# A nanobody against the exposed strands of a YcfA family protein

The site on this YcfA family protein from Cyanophyceae posed a problem of mixed chemistry. Its strands, flanked by a helix and loops, set aliphatic side chains next to amides and long, flexible basic residues. A binder had to cover the hydrocarbon without stripping water from polar groups and leaving them unpaired.

Target sequence: MKSISGKNFCKILERKGWILKRIKGSHHIYQNPQNNRIVSVPVHRNQDLKLGILGVLMKTANISEDELK

Starting nanobody (VHH): QVQLQESGGGLVQTGGSLRLSCKASGRTSSISIAAWSRQAPGKQREFVASITIKDGRTYYSGSVKGRFTVSRDNAKETVYLQMNDLKPEDSAVYYCAADEEDDEAYGGPSTFYWGRGTQVTVSS

Co-folded model of the target and the binder:
């Protein structure tokens, strides 16, 4: 599985309707208004997320590999 | 408890502008975040912009940043979305949302209220 940047992961969340509530340092905090889950995405310019972090974010946000494209 | 009513949608040419309004009524004193989302036919509802009611911080999706501006008028209990340089891909039903933070919101979930939406159509 190829990783993506935190910036691009944020775009996927936004396309799925997650609301950006605040930015704390490098972390962009999103909430899903349907289930009230919160995810914190590390954003470092265009740097790709480490695969472990990407995996945790995908699981928490219920995002599949097909949705990363 | 909170009712939201969007207005200001319509038909506009590519490159044009519109200003949407979202008026809140009911128990509005606990609203902490207001947001705009949009949904085009056959697509999921997507985030557009948000504003923190208390301090006015704003956030934008990458697709609208630099073209759209969210603002508030707390005296009128209204949030606005100024949409400039409109493109056909901006055509959608635009929804206003508000997060009603309860007193125990630190570490707890919040509840979003939604308006009925207003249609924006951008022709080429």
């Amino acid at each position: 599985m190829k990783s993506i940047s935190g910036k691009n992961f944020c775009k996927i969340l936004e396309r799925k309707g997650w609301i950006l509530k605040r930015i704390k340092g490098s972390h962009h905090i999103y909430q899903n208004p349907q289930n009230n889950r919160i995810v914190s995405v590390p954003v470092h310019r265009n740097q790709d997320l480490k695969l472990g972090i990407l995996g945790v974010l995908m699981k928490t946000a219920n995002i599949s590999e097909d949705e990363l494209k | 408890q909170v009712q939201l009513q969007e207005s200001g949608g319509g038909l506009v040419q590519t490159g044009g502008s519109l200003r949407l309004s979202c008026k809140a009524s009911g128990r509005t004193s606990s609203i902490s975040i207001a947001a705009w989302s949009r949904q085009a036919p056959g697509k999921q509802r997507e985030f557009v912009a948000s504003i923190t009611i208390k301090d006015g911080r704003t956030y934008y999706s990458g697709s609208v940043k630099g073209r759209f501006t969210v603002s508030r008028d707390n005296a009128k209990e209204t949030v606005y979305l100024q949409m400039n340089d409109l493109k056909p891909e901006d055509s959608a039903v635009y929804y206003c949302a508000a997060d009603e933070e309860d007193d125990e919101a630190y570490g707890g979930p919040s509840t979003f209220y939604w308006g009925r939406g207003t249609q924006v159509t951008v022709s080429s």

Every structure and binding effect described here was a computational prediction, not a measurement. Residues are numbered sequentially along each chain, not by an antibody scheme. Each design was made from the best one so far, the incumbent, and compared with it.

In the starting model, the nanobody's framework residues Arg45 and Phe47 made backbone hydrogen bonds with target Gly17 and Glu14, respectively. CDR2 lay along the target strand from Leu20 to Ile23, while binder Ile33 in CDR1 and Asp99 in CDR3 met target Lys21. The later part of CDR3 reached target Ile19, Gln31, Pro33 and Asn36.

## The end of CDR3 and the rim of CDR1

The first design combined P109N, S110L and F112V in CDR3, and against the target it was predicted to perform far worse than the incumbent. Binder Pro109 had rested on target Asn36, Ser110 had hydrogen-bonded to target Gln31, and Phe112 had covered target Ile19, Gln31 and Pro33. The variant could not be placed reliably on the target. It had given up a rigid residue, a hydroxyl and an aromatic ring at once, so no single mutation could be blamed.

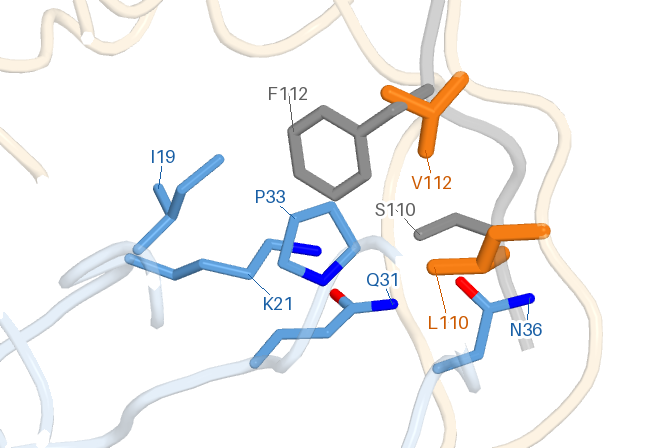
F112V and S110L, laid onto the earlier pose near target Ile19, Gln31 and Pro33, with old side chains in gray, new ones in orange and target residues in blue. These views use one predicted model apiece and draw its polar contacts as dashes; the text follows the consensus of the predictions, so the two can differ.

With S32Y in CDR1, modelled binding dropped. Binder Ser32 had no stable partner, whereas the tyrosine reached far enough to hydrogen-bond with target Arg22. The contacts did not explain the loss, but they showed that an added hydrogen bond need not be a net gain.

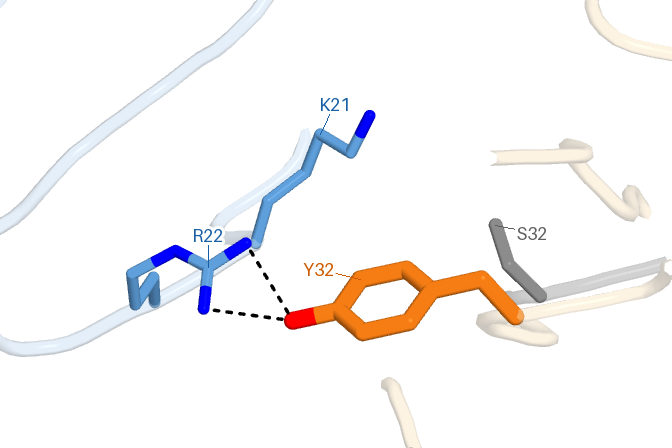
S32Y beside target Lys21 and Arg22.

## CDR2 along the basic strand

The combination of Y59F, D99E and F112I appeared to impair predicted binding severely. Binder Tyr59, in CDR2, had lain across target Leu20 through Ile23, and Asp99 had formed a salt bridge with target Lys21. No credible complex emerged for the variant. Deleting a hydroxyl, lengthening an acid and exchanging the Phe112 ring for a branched chain each looked modest on paper, and their costs could not be separated.

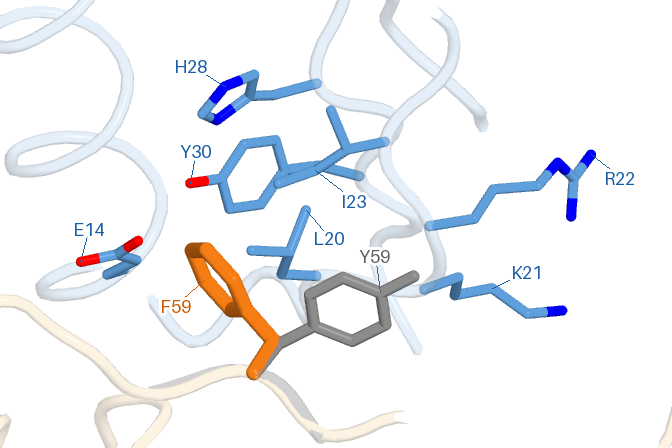
Y59F, laid onto the earlier pose, with target residues including Leu20 to Ile23, His28 and Tyr30.

The Y59W variant was discarded, with far worse computed binding. The tyrosine's contacts along the strand gave way to an uncertain placement of the whole nanobody. Aromatic character alone was evidently insufficient; the indole may have been too broad for the space the phenol occupied. The starting design remained the incumbent.

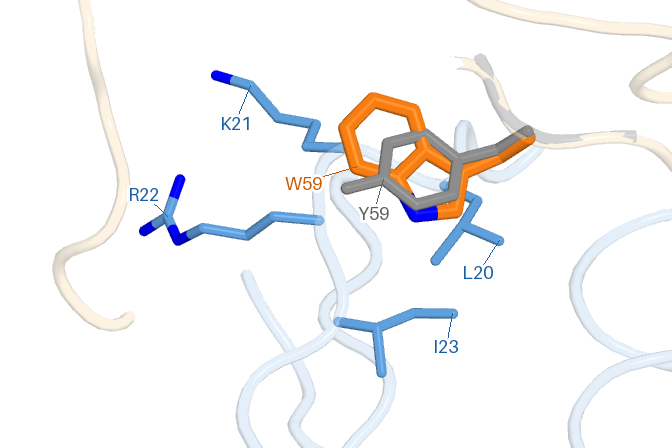
Y59W, laid onto the earlier pose, against target Leu20, Lys21, Arg22 and Ile23.

## CDR3 across the strands

The Y106P form was predicted to perform better against the target and became the incumbent. Binder Tyr106 had made no persistent contact, and the proline only grazed target Arg22, but nearby binder Gly108 gained a backbone hydrogen bond to target Lys21. Since proline restricts the backbone, the benefit probably came from the shape of the loop more than from direct contact.

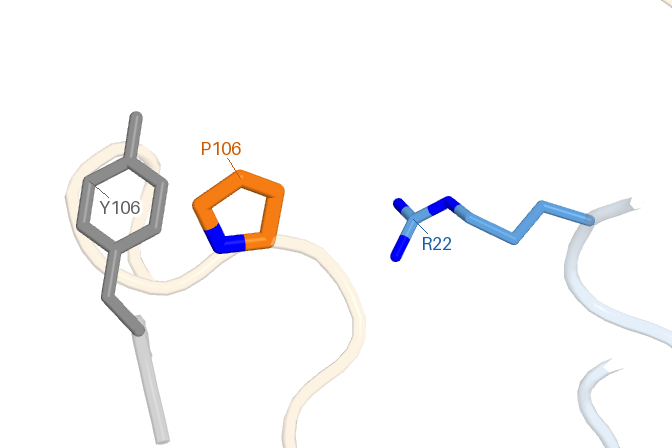
Y106P near target Arg22, with the old binder laid onto the new pose.

When F112M was tried, modelled binding fell steeply. Methionine still touched target Gln31 and Pro33 but no longer covered Ile19, and the bond from binder Gly108 to target Lys21 disappeared. A flexible hydrophobic chain seemed a poor substitute for a flat ring spanning the patch.

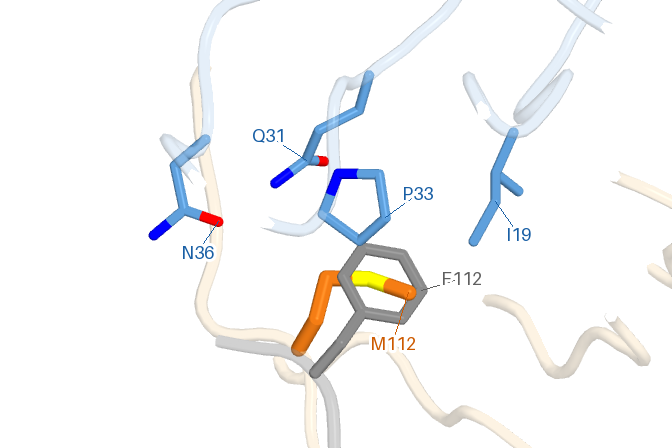
F112M among target Ile19, Gln31, Pro33 and Asn36.

F112N appeared to weaken predicted binding greatly. With a small amide replacing the ring over target Ile19 and Pro33, the nanobody had no dependable docked position. Asparagine was presumably too short and too polar to cover those hydrocarbon surfaces.

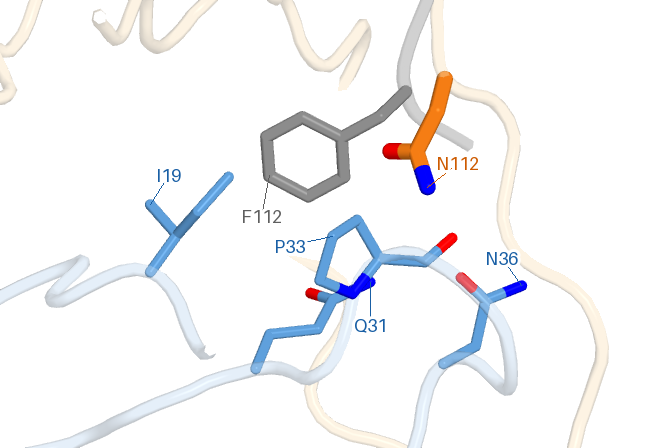
F112N, laid onto the earlier pose, near target Ile19, Gln31, Pro33 and Asn36.

The P109K variant brought neither gain nor loss in predicted binding and was not retained. In the incumbent, binder Pro109 leaned on target Ile38, whereas the lysine found no lasting partner. Binder Gly108 and Ser110 lost their hydrogen bonds to target Lys21, and the backbone bond of Ser110 moved from target Gln31 to Asn36. This stretch of loop could apparently rearrange at little cost.

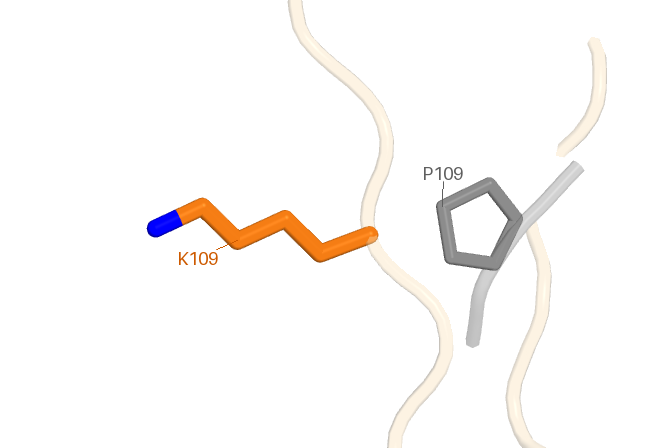
P109K, with the old binder laid onto the new pose and no target residue close enough to draw.

Against the target, the S110D form was predicted to perform far worse than the incumbent. Binder Ser110 had hydrogen-bonded to target Lys21 and Gln31, and also held Gln31 through a backbone bond. Aspartate made a salt bridge with Lys21 and a backbone bond to target Asn36, but let go of Gln31. The ion pair may not have repaid that loss together with the cost of partly burying a carboxylate.

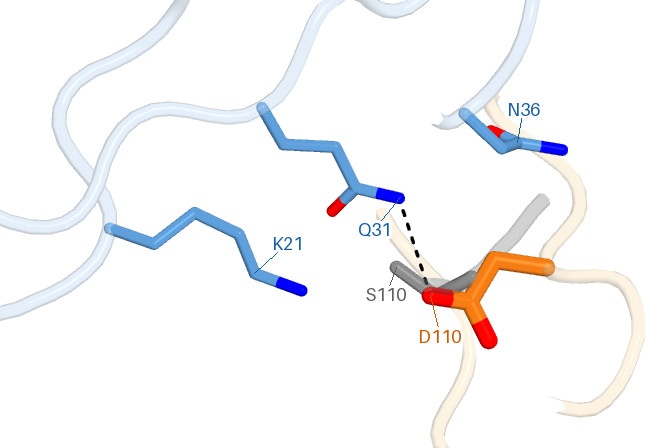
S110D with target Lys21, Gln31 and Asn36.

## CDR1 and CDR3 around target Ile19 and Lys21

With I33L in CDR1, modelled binding rose, and the mutation joined Y106P in the incumbent. Both isomers lay against target Lys21, so the contacts did not distinguish them. Moving the branch point away from the backbone may have given a closer fit to the lysine's aliphatic stem.

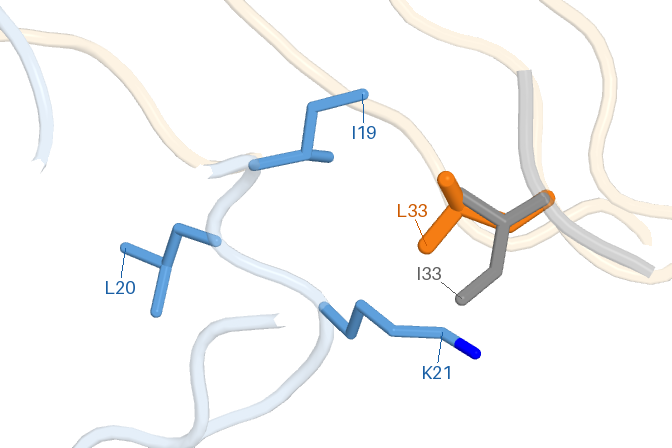
I33L beside target Ile19, Leu20 and Lys21.

F112N, now made alongside Leu33, again appeared to damage predicted binding badly. The ring had still been covering target Ile19, Gln31 and Pro33, and without it no trustworthy arrangement was found. The gain in CDR1 did not compensate.

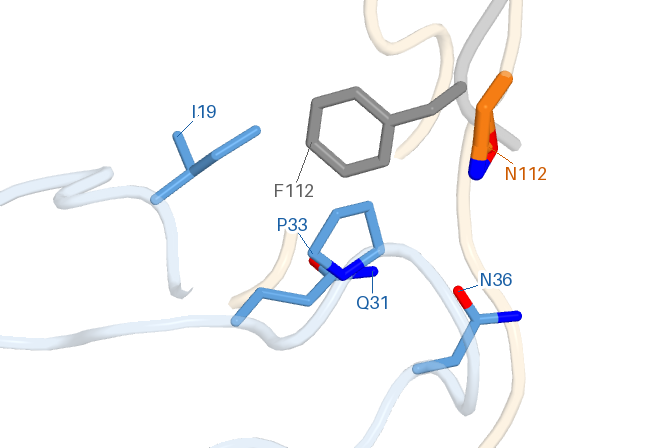
F112N, superimposed on the earlier pose, with target Ile19, Gln31, Pro33 and Asn36.

The variant carrying S32Y, E101T and G107L was a keeper, predicted to bind better, and all three mutations were carried forward. None of the original residues had engaged the target consistently. Now binder Tyr32 rested against target Lys21, Thr101 brushed the same lysine, and Leu107 covered target Ile29 and Ile38. Binder Pro106 gained a backbone hydrogen bond to Lys21, and in the framework Ser61 met target Glu14 while Gly62 made a backbone bond to it.

Leucine against isoleucines was an attractive explanation, but no design isolated it. S32Y alone had been unfavorable earlier, when it reached target Arg22, so either its effect depended on its surroundings or the other mutations outweighed it.

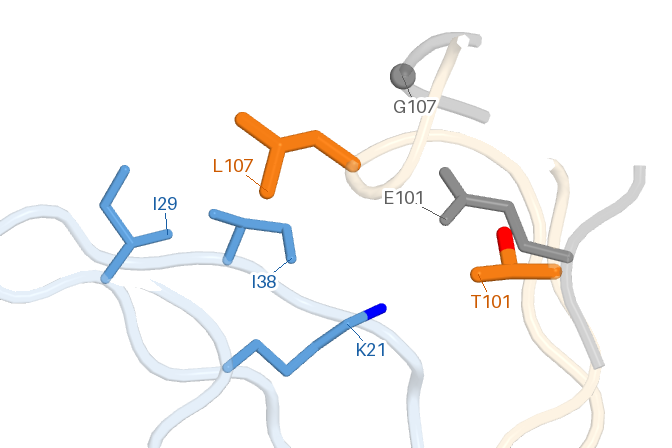
G107L and E101T with target Lys21, Ile29 and Ile38.

The form with L107G, G108A and F112N was predicted to perform far worse than the new incumbent. It removed the leucine from target Ile29 and Ile38, added a methyl where binder Gly108 had skimmed target Gln31, and took away the Phe112 ring. No reliable binding mode remained. F112N alone had done as much in earlier backgrounds, so this design said little about the other two mutations.

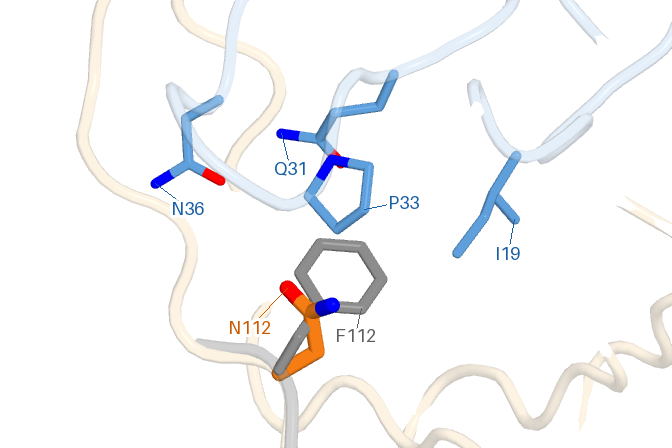
F112N in the triple variant, laid onto the earlier pose near target Ile19, Gln31, Pro33 and Asn36.

When F112Y was tried, modelled binding held about steady, and the incumbent kept its phenylalanine. Tyrosine preserved the contacts with target Ile19, Gln31 and Pro33 and added a hydrogen bond to Gln31. Elsewhere, binder Leu107 slipped off target Ile38, and binder Arg57 came near the likewise positive target Arg22, perhaps offsetting the new bond. The result suggested that the aromatic ring was what the other replacements had lacked.

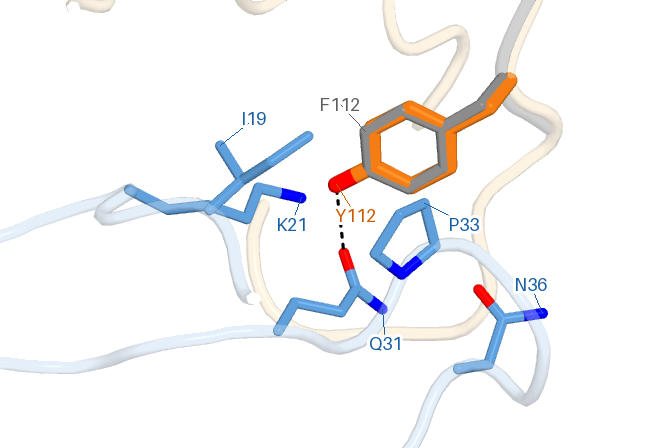
F112Y with target Ile19, Lys21, Gln31, Pro33 and Asn36.

## The loops facing target Leu20 and Lys21

S50L in CDR2 appeared to impair computed binding sharply. Binder Ser50 had hydrogen-bonded to the backbone of target Leu20, and the leucine variant could not be docked with confidence. A larger, nonpolar side chain probably crowded the strand while leaving a backbone group without its partner.

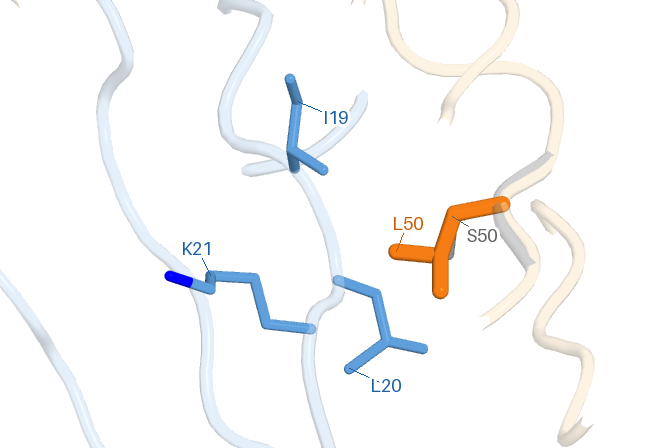
S50L, laid onto the earlier pose, beside target Ile19, Leu20 and Lys21.

The variant with Y32H, L33V and L107Y was dropped, its predicted binding far worse. Binder His32 did not maintain the tyrosine's contact with target Lys21, the shorter Val33 scarcely reached that lysine, and Tyr107 did not settle on target Ile29 and Ile38 as leucine had. Binder Ser61 and Gly62 also lost target Glu14, and binder Pro106 lost its bond to Lys21. The interface seemed to loosen broadly, though no one mutation could be held responsible.

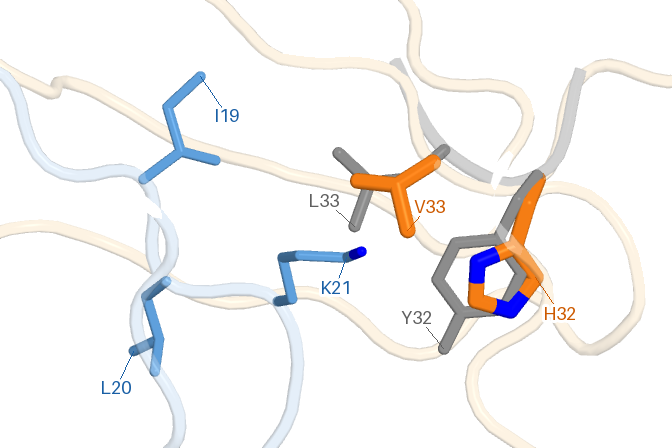
L33V and Y32H near target Ile19, Leu20 and Lys21.

## The whole interface

The best design carried S32Y, I33L, E101T, Y106P and G107L. It was predicted to bind far better than the starting nanobody, and its interface was modelled with confidence.

Final sequence: QVQLQESGGGLVQTGGSLRLSCKASGRTSSIYLAAWSRQAPGKQREFVASITIKDGRTYYSGSVKGRFTVSRDNAKETVYLQMNDLKPEDSAVYYCAADETDDEAPLGPSTFYWGRGTQVTVSS

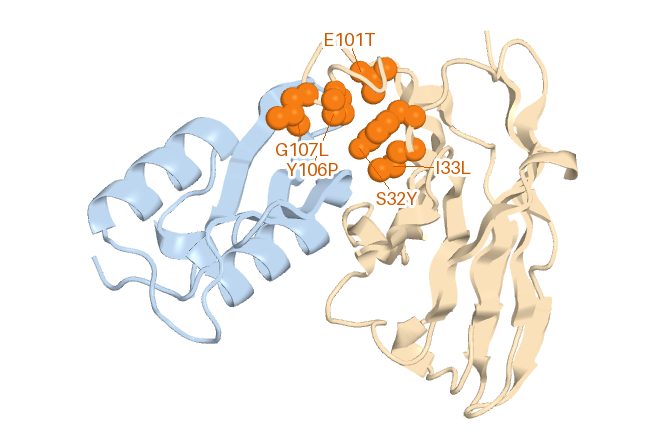
The final complex, with the target in pale blue, the binder in pale orange and the side chains that differ from the start as orange spheres.

The predictions favored a binder that kept an aromatic ring, phenylalanine or tyrosine, at position 112 over target Ile19, Gln31 and Pro33. They also favored Tyr59 along the basic strand and small hydroxyl side chains at 50 and 110, paired with the target's Leu20 backbone and Gln31. Target Lys21 was best accommodated as both a charge and a hydrocarbon chain, with binder Asp99 supplying the salt bridge and Leu33 lying alongside. Proline was preferred at 106, probably for loop shape, while Tyr32, Thr101 and the Leu107 that covered target Ile29 and Ile38 were supported only as a group. Binder Ala35, Arg45 to Phe47 and Trp114 completed the interface but were never varied.

The predictions argued against nonaromatic residues at 112, tryptophan at 59, leucine at 50 and aspartate at 110. On this site they favored close fit and the existing hydrogen bonds to the strands, and a new hydrogen bond or salt bridge was no assurance of improvement.